The binder covers a stretch of β-sheet on the bacterial small ribosomal subunit protein bS6, along with part of a neighbouring helix and a loop. This surface mixes hydrophobic side chains with polar and positively charged ones.

Target sequence: MQIGGSLRRYQAVLILDPDLEDKALEDFQAGFHKLLKKGKAVNVKELQADVRDMAHSIKKHPRTRFWRVAFDAEPDLIAKLKEEIRHDERLLRQMYLSVAPGQEEESSQEEKNG

Starting minibinder, 63 residues: SVPVENRPELLALLMGEIDEATIEVPADFIDAAARELAEDLPGYDVTRDSDDRLTIRYRPPPQ

Backbone model:
Amino acid sequence: MQIGGSLRRYQAVLILDPDLEDKALEDFQAGFHKLLKKGKAVNVKELQADVRDMAHSIKKHPRTRFWRVAFDAEPDLIAKLKEEIRHDERLLRQMYLSVAPGQEEESSQEEKNG
Amino acid sequence: SVPVENRPELLALLMGEIDEATIEVPADFIDAAARELAEDLPGYDVTRDSDDRLTIRYRPPPQ
Repeated sequence: MQIGGSLRRYQAVLILDPDLEDKALEDFQAGFHKLLKKGKAVNVKELQADVRDMAHSIKKHPRTRFWRVAFDAEPDLIAKLKEEIRHDERLLRQMYLSVAPGQEEESSQEEKNG
Repeated sequence: SVPVENRPELLALLMGEIDEATIEVPADFIDAAARELAEDLPGYDVTRDSDDRLTIRYRPPPQ
């Protein structure tokens, strides 16, 4: 239950191994959603899910998989999320960004009819 | 943990579309934000330009 706190809007920018098989990717994503639910995050929205060529490699990967997820949560959830997934081999990089009240969320999702 | 506010140039930096981004961060937590960015972005240099501005710059690995 909330005590003196309020929910704030965040985005998780998760850069994943581009060579993950579909099952491994789905398992990672399901695990992250489970962590969000355990932390009582709400208003969860996927903003980006694609693979891109990079101008420079990350951990020797010339391509990376971007997964960007927005959610409302108490601020102390962010550190817990970072700690829970920091050693996952599927994760190349993680960053969390805050969203100011009233700020529109940029989505790079184009309708892919997929 | 003190996430910085989302900015278009920061996302472009993370996607590898640009090598340098300058962002405004409230002075109240700019030092904490700089530490978090440096921790989250190995391979980038994070420098404080002023009381409320950080520059994040890709550092190519040594050859």

All structures and outcomes here are computed predictions, plausible but untested by experiment. Each design mutates the incumbent, the best binder so far.

## Design 1: V4I

Problem: What does V4I, in the binder's N-terminal loop, do?

Solution: Predicted affinity decreases. Like valine, isoleucine hydrogen-bonds through its backbone to target S98, so the contacts do not explain the loss. The starting binder remains the incumbent.

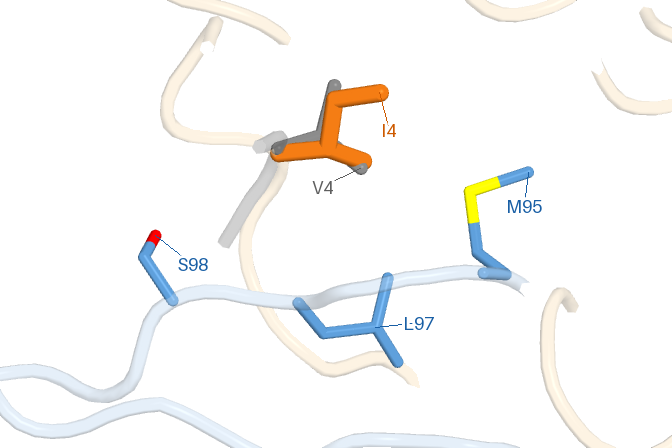
V4I beside target M95, L97 and S98, with the old side chain gray, the new one orange and target residues blue. Each close-up shows one of several predicted models, with close polar atoms joined by dashes; the text counts only contacts that most of the models share.

## Design 2: V4S

Problem: How does the small, polar substitution V4S fare?

Solution: Predicted affinity decreases sharply. Serine still bonds to target S98 and adds contacts with target V99 and Q103, but the binder shifts. Binder V2 engages target L97 and S98, while binder P3 leaves target Y10, I78 and Y96, and binder R7 approaches the like-charged target R68. Lost packing and repulsion may outweigh the gains. Valine stays.

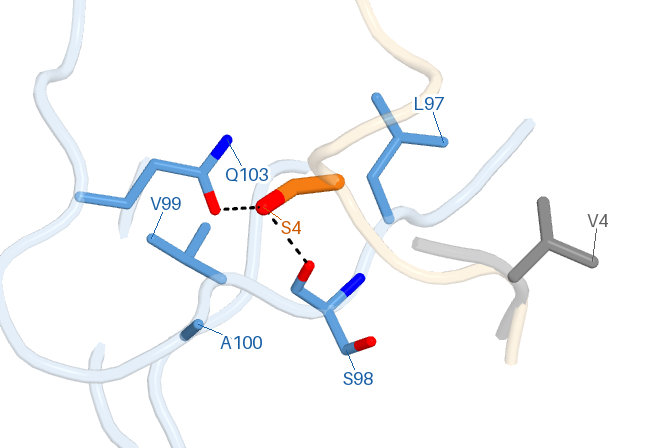
V4S near target L97, S98, V99 and Q103, with the old binder laid onto the new pose.

## Design 3: L41W

Problem: What follows from L41W, in the loop after the binder's second helix?

Solution: Predicted affinity decreases. Leucine rests against target M95; tryptophan also reaches target I15, R93 and Q94, hydrogen-bonding to the Q94 backbone. Binder V4 and N6 gain contacts too, but binder E5 loses target S98 and binder L14 loses target V13. The large ring may unsettle the fit elsewhere, and it is not kept.

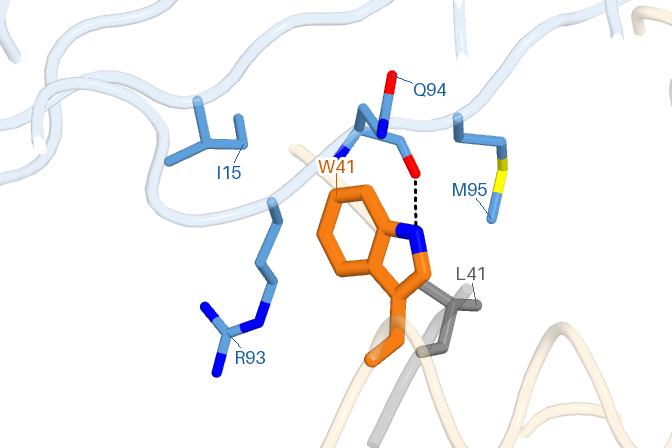
L41W with target I15, R93, Q94 and M95.

## Design 4: G16I

Problem: G16I adds a branched side chain after the binder's first helix. What happens?

Solution: There is a large decrease in predicted affinity. Glycine only grazes target M54, A55 and H56, and the mutant cannot be placed reliably on the target. This binder loop may need glycine's small size or backbone freedom. The incumbent stands.

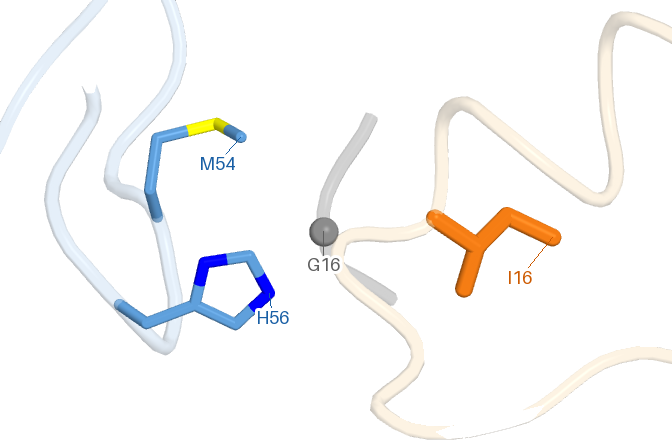
G16I laid onto the earlier design's pose, near target M54 and H56.

## Design 5: L11R

Problem: What is the effect of L11R, in the binder's first helix?

Solution: Predicted affinity decreases. Leucine lies against target R68. Arginine keeps that contact and forms a salt bridge with target E106, but brings its own positive charge close to R68. Repulsion probably costs more than the bridge returns, and leucine is retained.

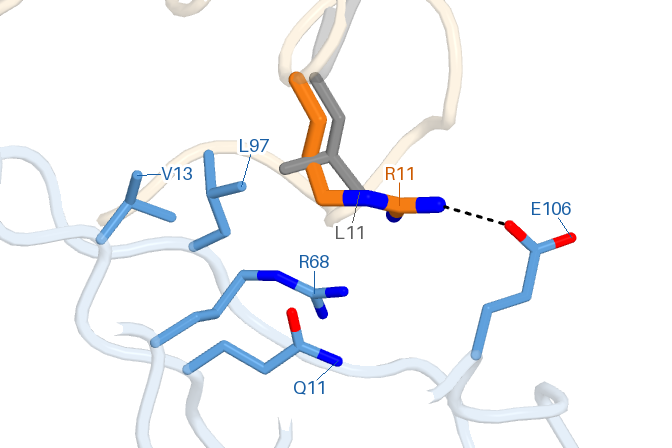
L11R among target Q11, V13, R68, L97 and E106.

## Design 6: D51P

Problem: How does the binder respond to the loop mutation D51P?

Solution: Predicted affinity is essentially unchanged. Neither aspartate nor proline makes lasting contact with the target, and the loop appears to tolerate proline's rigidity. The mutation is not carried forward.

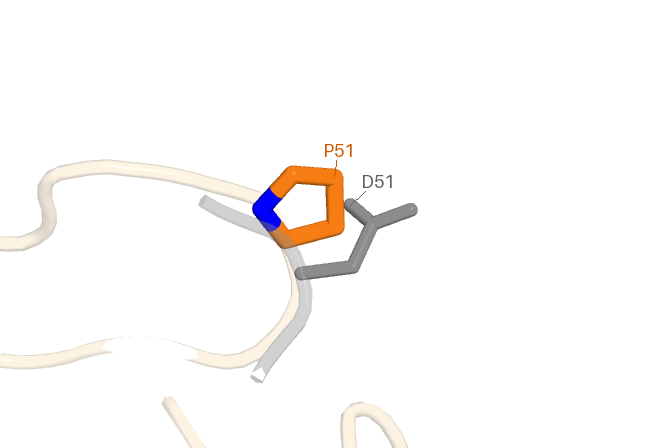
D51P, with no target residue close enough to draw.

## Design 7: V4A

Problem: What comes of V4A, which shortens a side chain in the binder's N-terminal loop?

Solution: Predicted affinity decreases steeply, so valine stays. Alanine preserves the backbone bonding to target S98, but neighbouring binder E5 loses its hydrogen bond to that residue. Since isoleucine and serine also fall short, valine's particular size and shape may position this loop best.

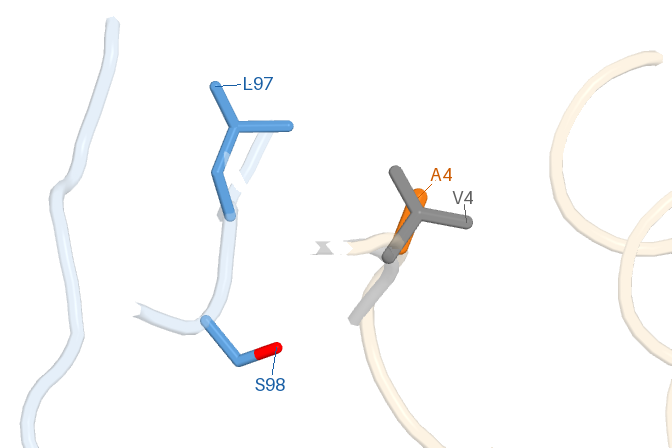
V4A beside target L97 and S98.

## Design 8: Y44Q

Problem: What does Y44Q do in the binder's second strand?

Solution: It decreases predicted affinity. Tyrosine brushes target H56 and R93, whereas glutamine brushes only R93. The ring may help fill the edge of the interface or support the binder's fold, though such light contacts leave the cause uncertain. Tyrosine is kept.

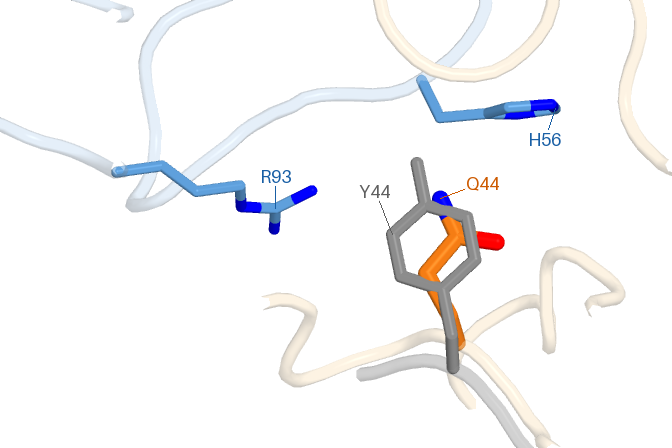
Y44Q with target H56 and R93.

## Design 9: D40L

Problem: D40L makes an acidic position in the binder's second helix hydrophobic. With what result?

Solution: Predicted affinity decreases greatly. Aspartate's salt bridge with target K82 gives way to leucine packing against target M95. Binder L37 and L41 both lose M95, although binder L11 and L14 gain target V13 and I15, respectively. Leucine seems to sacrifice a charge pair only to displace its neighbours, and it is discarded.

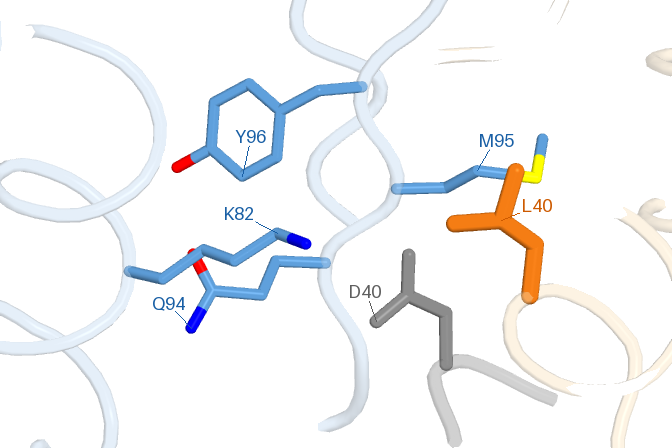
D40L with target K82, Q94, M95 and Y96.

## Design 10: L37F

Problem: How does L37F, also in the binder's second helix, compare with the incumbent?

Solution: A large decrease in predicted affinity results. Phenylalanine contacts target M95 as leucine does, and binder D40 gains a backbone hydrogen bond to target R93. These contacts do not account for the loss; the ring may fit poorly within the binder. Leucine remains.

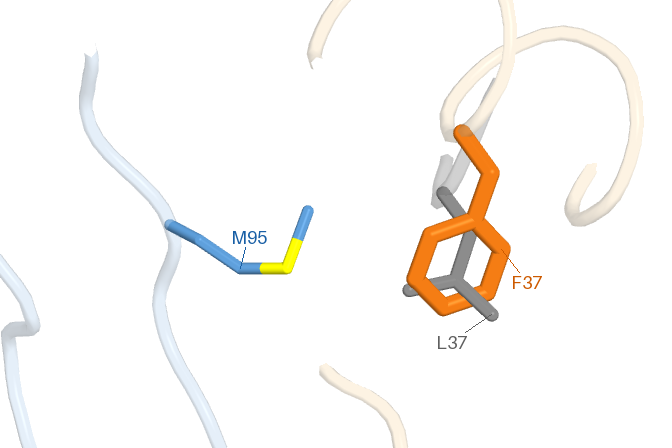
L37F beside target M95.

## Design 11: L10W

Problem: What follows from L10W, in the binder's first helix?

Solution: Predicted affinity increases. Leucine scarcely reaches target L97, while tryptophan lies against both M95 and L97, probably covering this hydrophobic patch more fully. Binder V4 gains packing with target M95 and a backbone hydrogen bond with target Y96, and binder L11 meets target V13. Binder E5 loses its bond to target S98, and binder L37 eases away from M95. The L10W design becomes the incumbent.

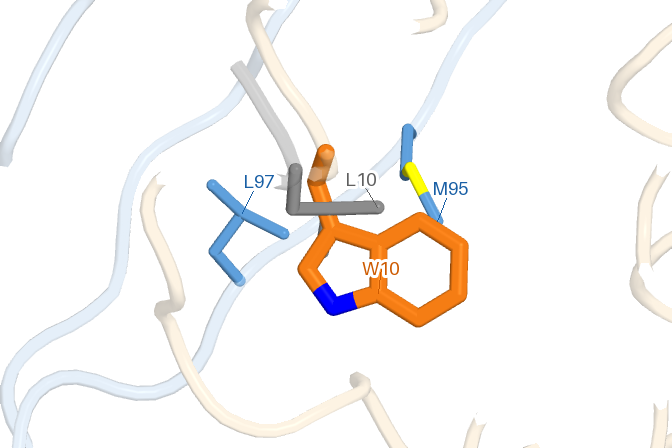
L10W with target M95 and L97.

## Design 12: E17V

Problem: What happens with E17V, in the loop after the binder's first helix?

Solution: Predicted affinity decreases sharply. Glutamate forms a salt bridge with target R52 in the starting complex, but in the incumbent it only skims target A55. Valine has no persistent contact, and binder N6 loses its backbone hydrogen bond to target Q103. The contacts explain little, though lost negative charge or an altered loop shape could contribute. Glutamate stays.

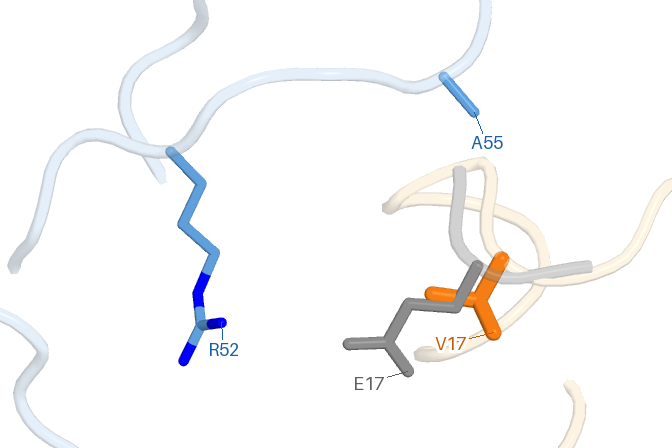
E17V near target R52 and A55.

## Design 13: Y58V

Problem: How does Y58V, in the binder's third strand, fare?

Solution: Predicted affinity decreases greatly. Tyrosine rests against target H56, whereas the valine mutant has no trustworthy modelled placement. Valine is probably too short to replace the aromatic contact. The incumbent is unchanged.

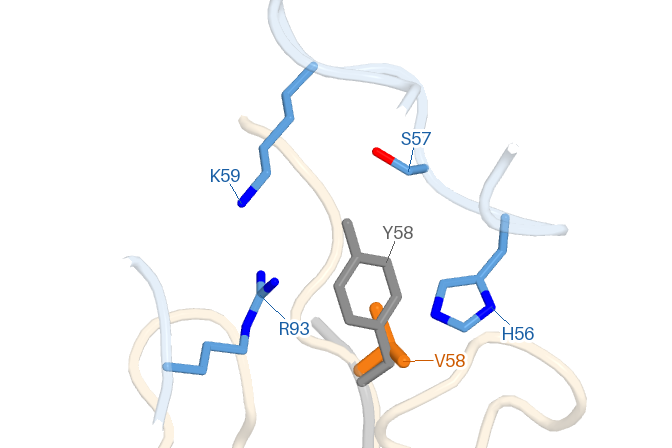
Y58V laid onto the earlier design's pose, near target H56, S57, K59 and R93.

## Design 14: I18V

Problem: I18V removes one carbon from the loop after the binder's first helix. What is the effect?

Solution: The decrease in predicted affinity is large. Both side chains only graze target H56, so the contacts offer no explanation. Isoleucine, which may brace the loop from within the binder, is retained.

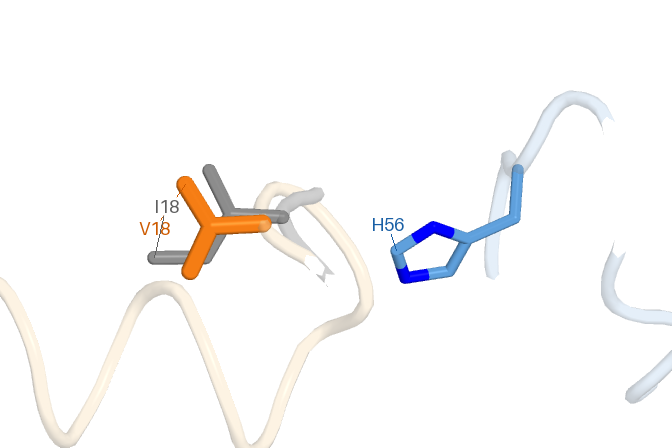
I18V beside target H56.

## Design 15: P3E

Problem: What does P3E do in the binder's N-terminal loop?

Solution: It increases predicted affinity. Proline nestles against target Y10, I78, Y96 and L97. Of these, glutamate keeps only Y10, adding a hydrogen bond to it and a salt bridge with target R8. Binder V4 gains packing against target L97 and loses its backbone bond with target Y96. The polar pairings appear to outweigh the lost packing, and P3E joins L10W in the incumbent.

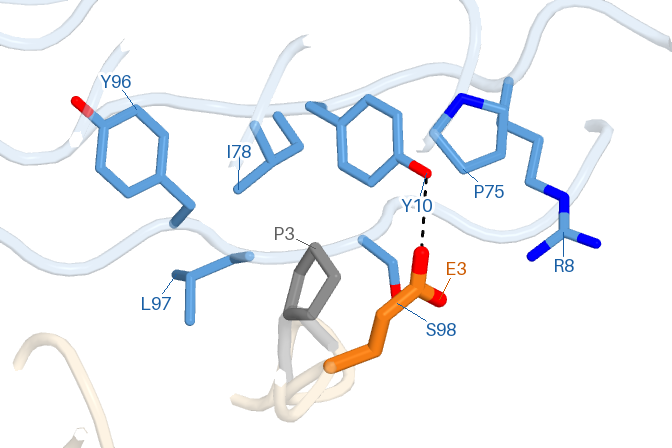
P3E with target residues including R8, Y10, I78, Y96 and L97.

## Design 16: D40N

Problem: D40N swaps an acid for an amide in the binder's second helix. What results?

Solution: Predicted affinity decreases steeply. The incumbent's aspartate sits against target K82 and Q94, with a salt bridge to the former and a backbone hydrogen bond to the latter. With asparagine, no reliable binding arrangement emerges. Because asparagine is similar in size, and neutral leucine also fares poorly, the charge probably matters. Aspartate stays.

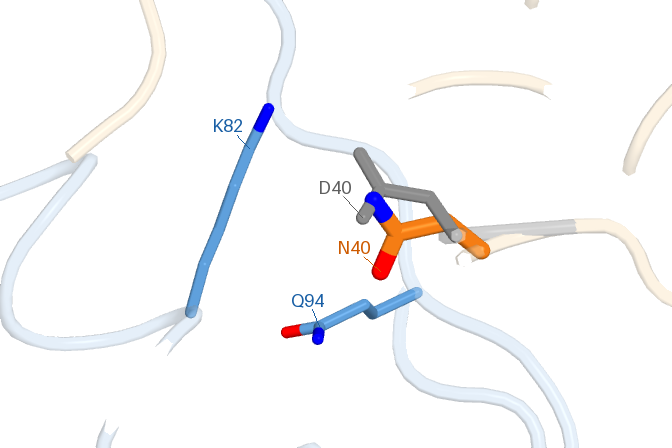
D40N laid onto the earlier design's pose, near target K82 and Q94.

## Design 17: L37V

Problem: What comes of L37V, in the binder's second helix?

Solution: Predicted affinity decreases sharply. Leucine makes only glancing contact with target M95 in the incumbent, yet the valine mutant cannot be positioned with confidence. Together with L37F, this suggests that leucine's shape supports the binder's own packing; valine also tends to suit helices less well. The mutation is dropped.

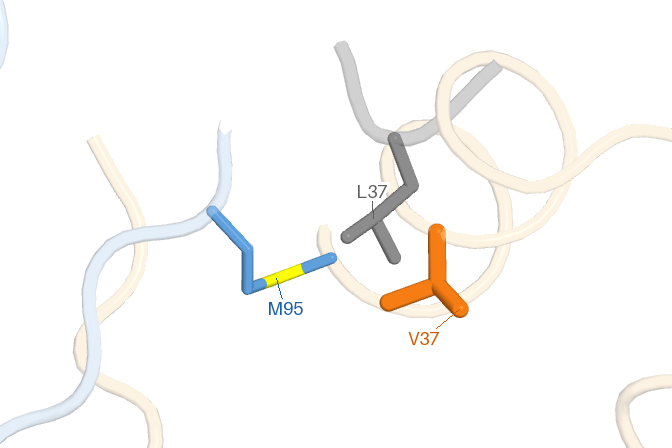
L37V beside target M95.

## What the target wants

The best design carries P3E and L10W, and its predicted affinity is far higher than that of the starting binder.

Final sequence: SVEVENRPEWLALLMGEIDEATIEVPADFIDAAARELAEDLPGYDVTRDSDDRLTIRYRPPPQ

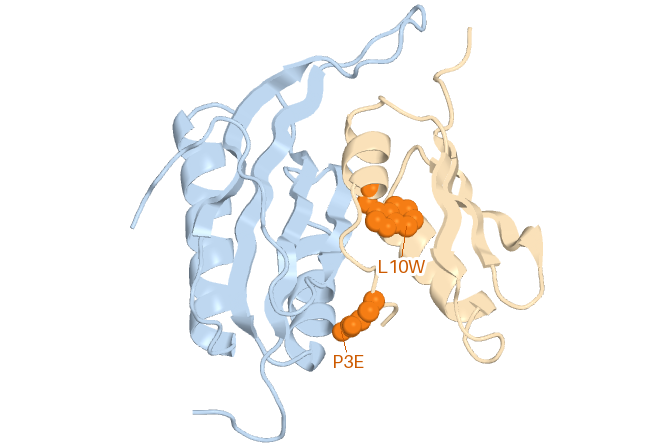
The final complex, with the target pale blue, the binder pale orange and the side chains from P3E and L10W as orange spheres.

The predictions favor hydrophobic cover for target V13, M95 and L97, supplied by binder V4, W10, L11, L14 and L41, with a broad aromatic ring at position 10. Around this patch they favor acids facing target bases: binder E3 pairs with target R8, and binder E36 and D40 with target K82. The backbones of binder V4 and N6 hydrogen-bond to target S98. Binder M15, G16, D19 and the aromatic Y58 hold the target loop around A55 and H56, while binder P42 and Y44 meet target R93.

In the binder, the predictions also favor keeping valine at 4, glycine at 16, glutamate at 17, isoleucine at 18 and leucine at 37, even where direct contact is faint. They disfavor neutralizing position 40, removing the rings at 44 or 58, adding aromatic bulk at 37 or 41, and placing positive charge beside target R68. Extra contacts alone do not guarantee higher predicted affinity.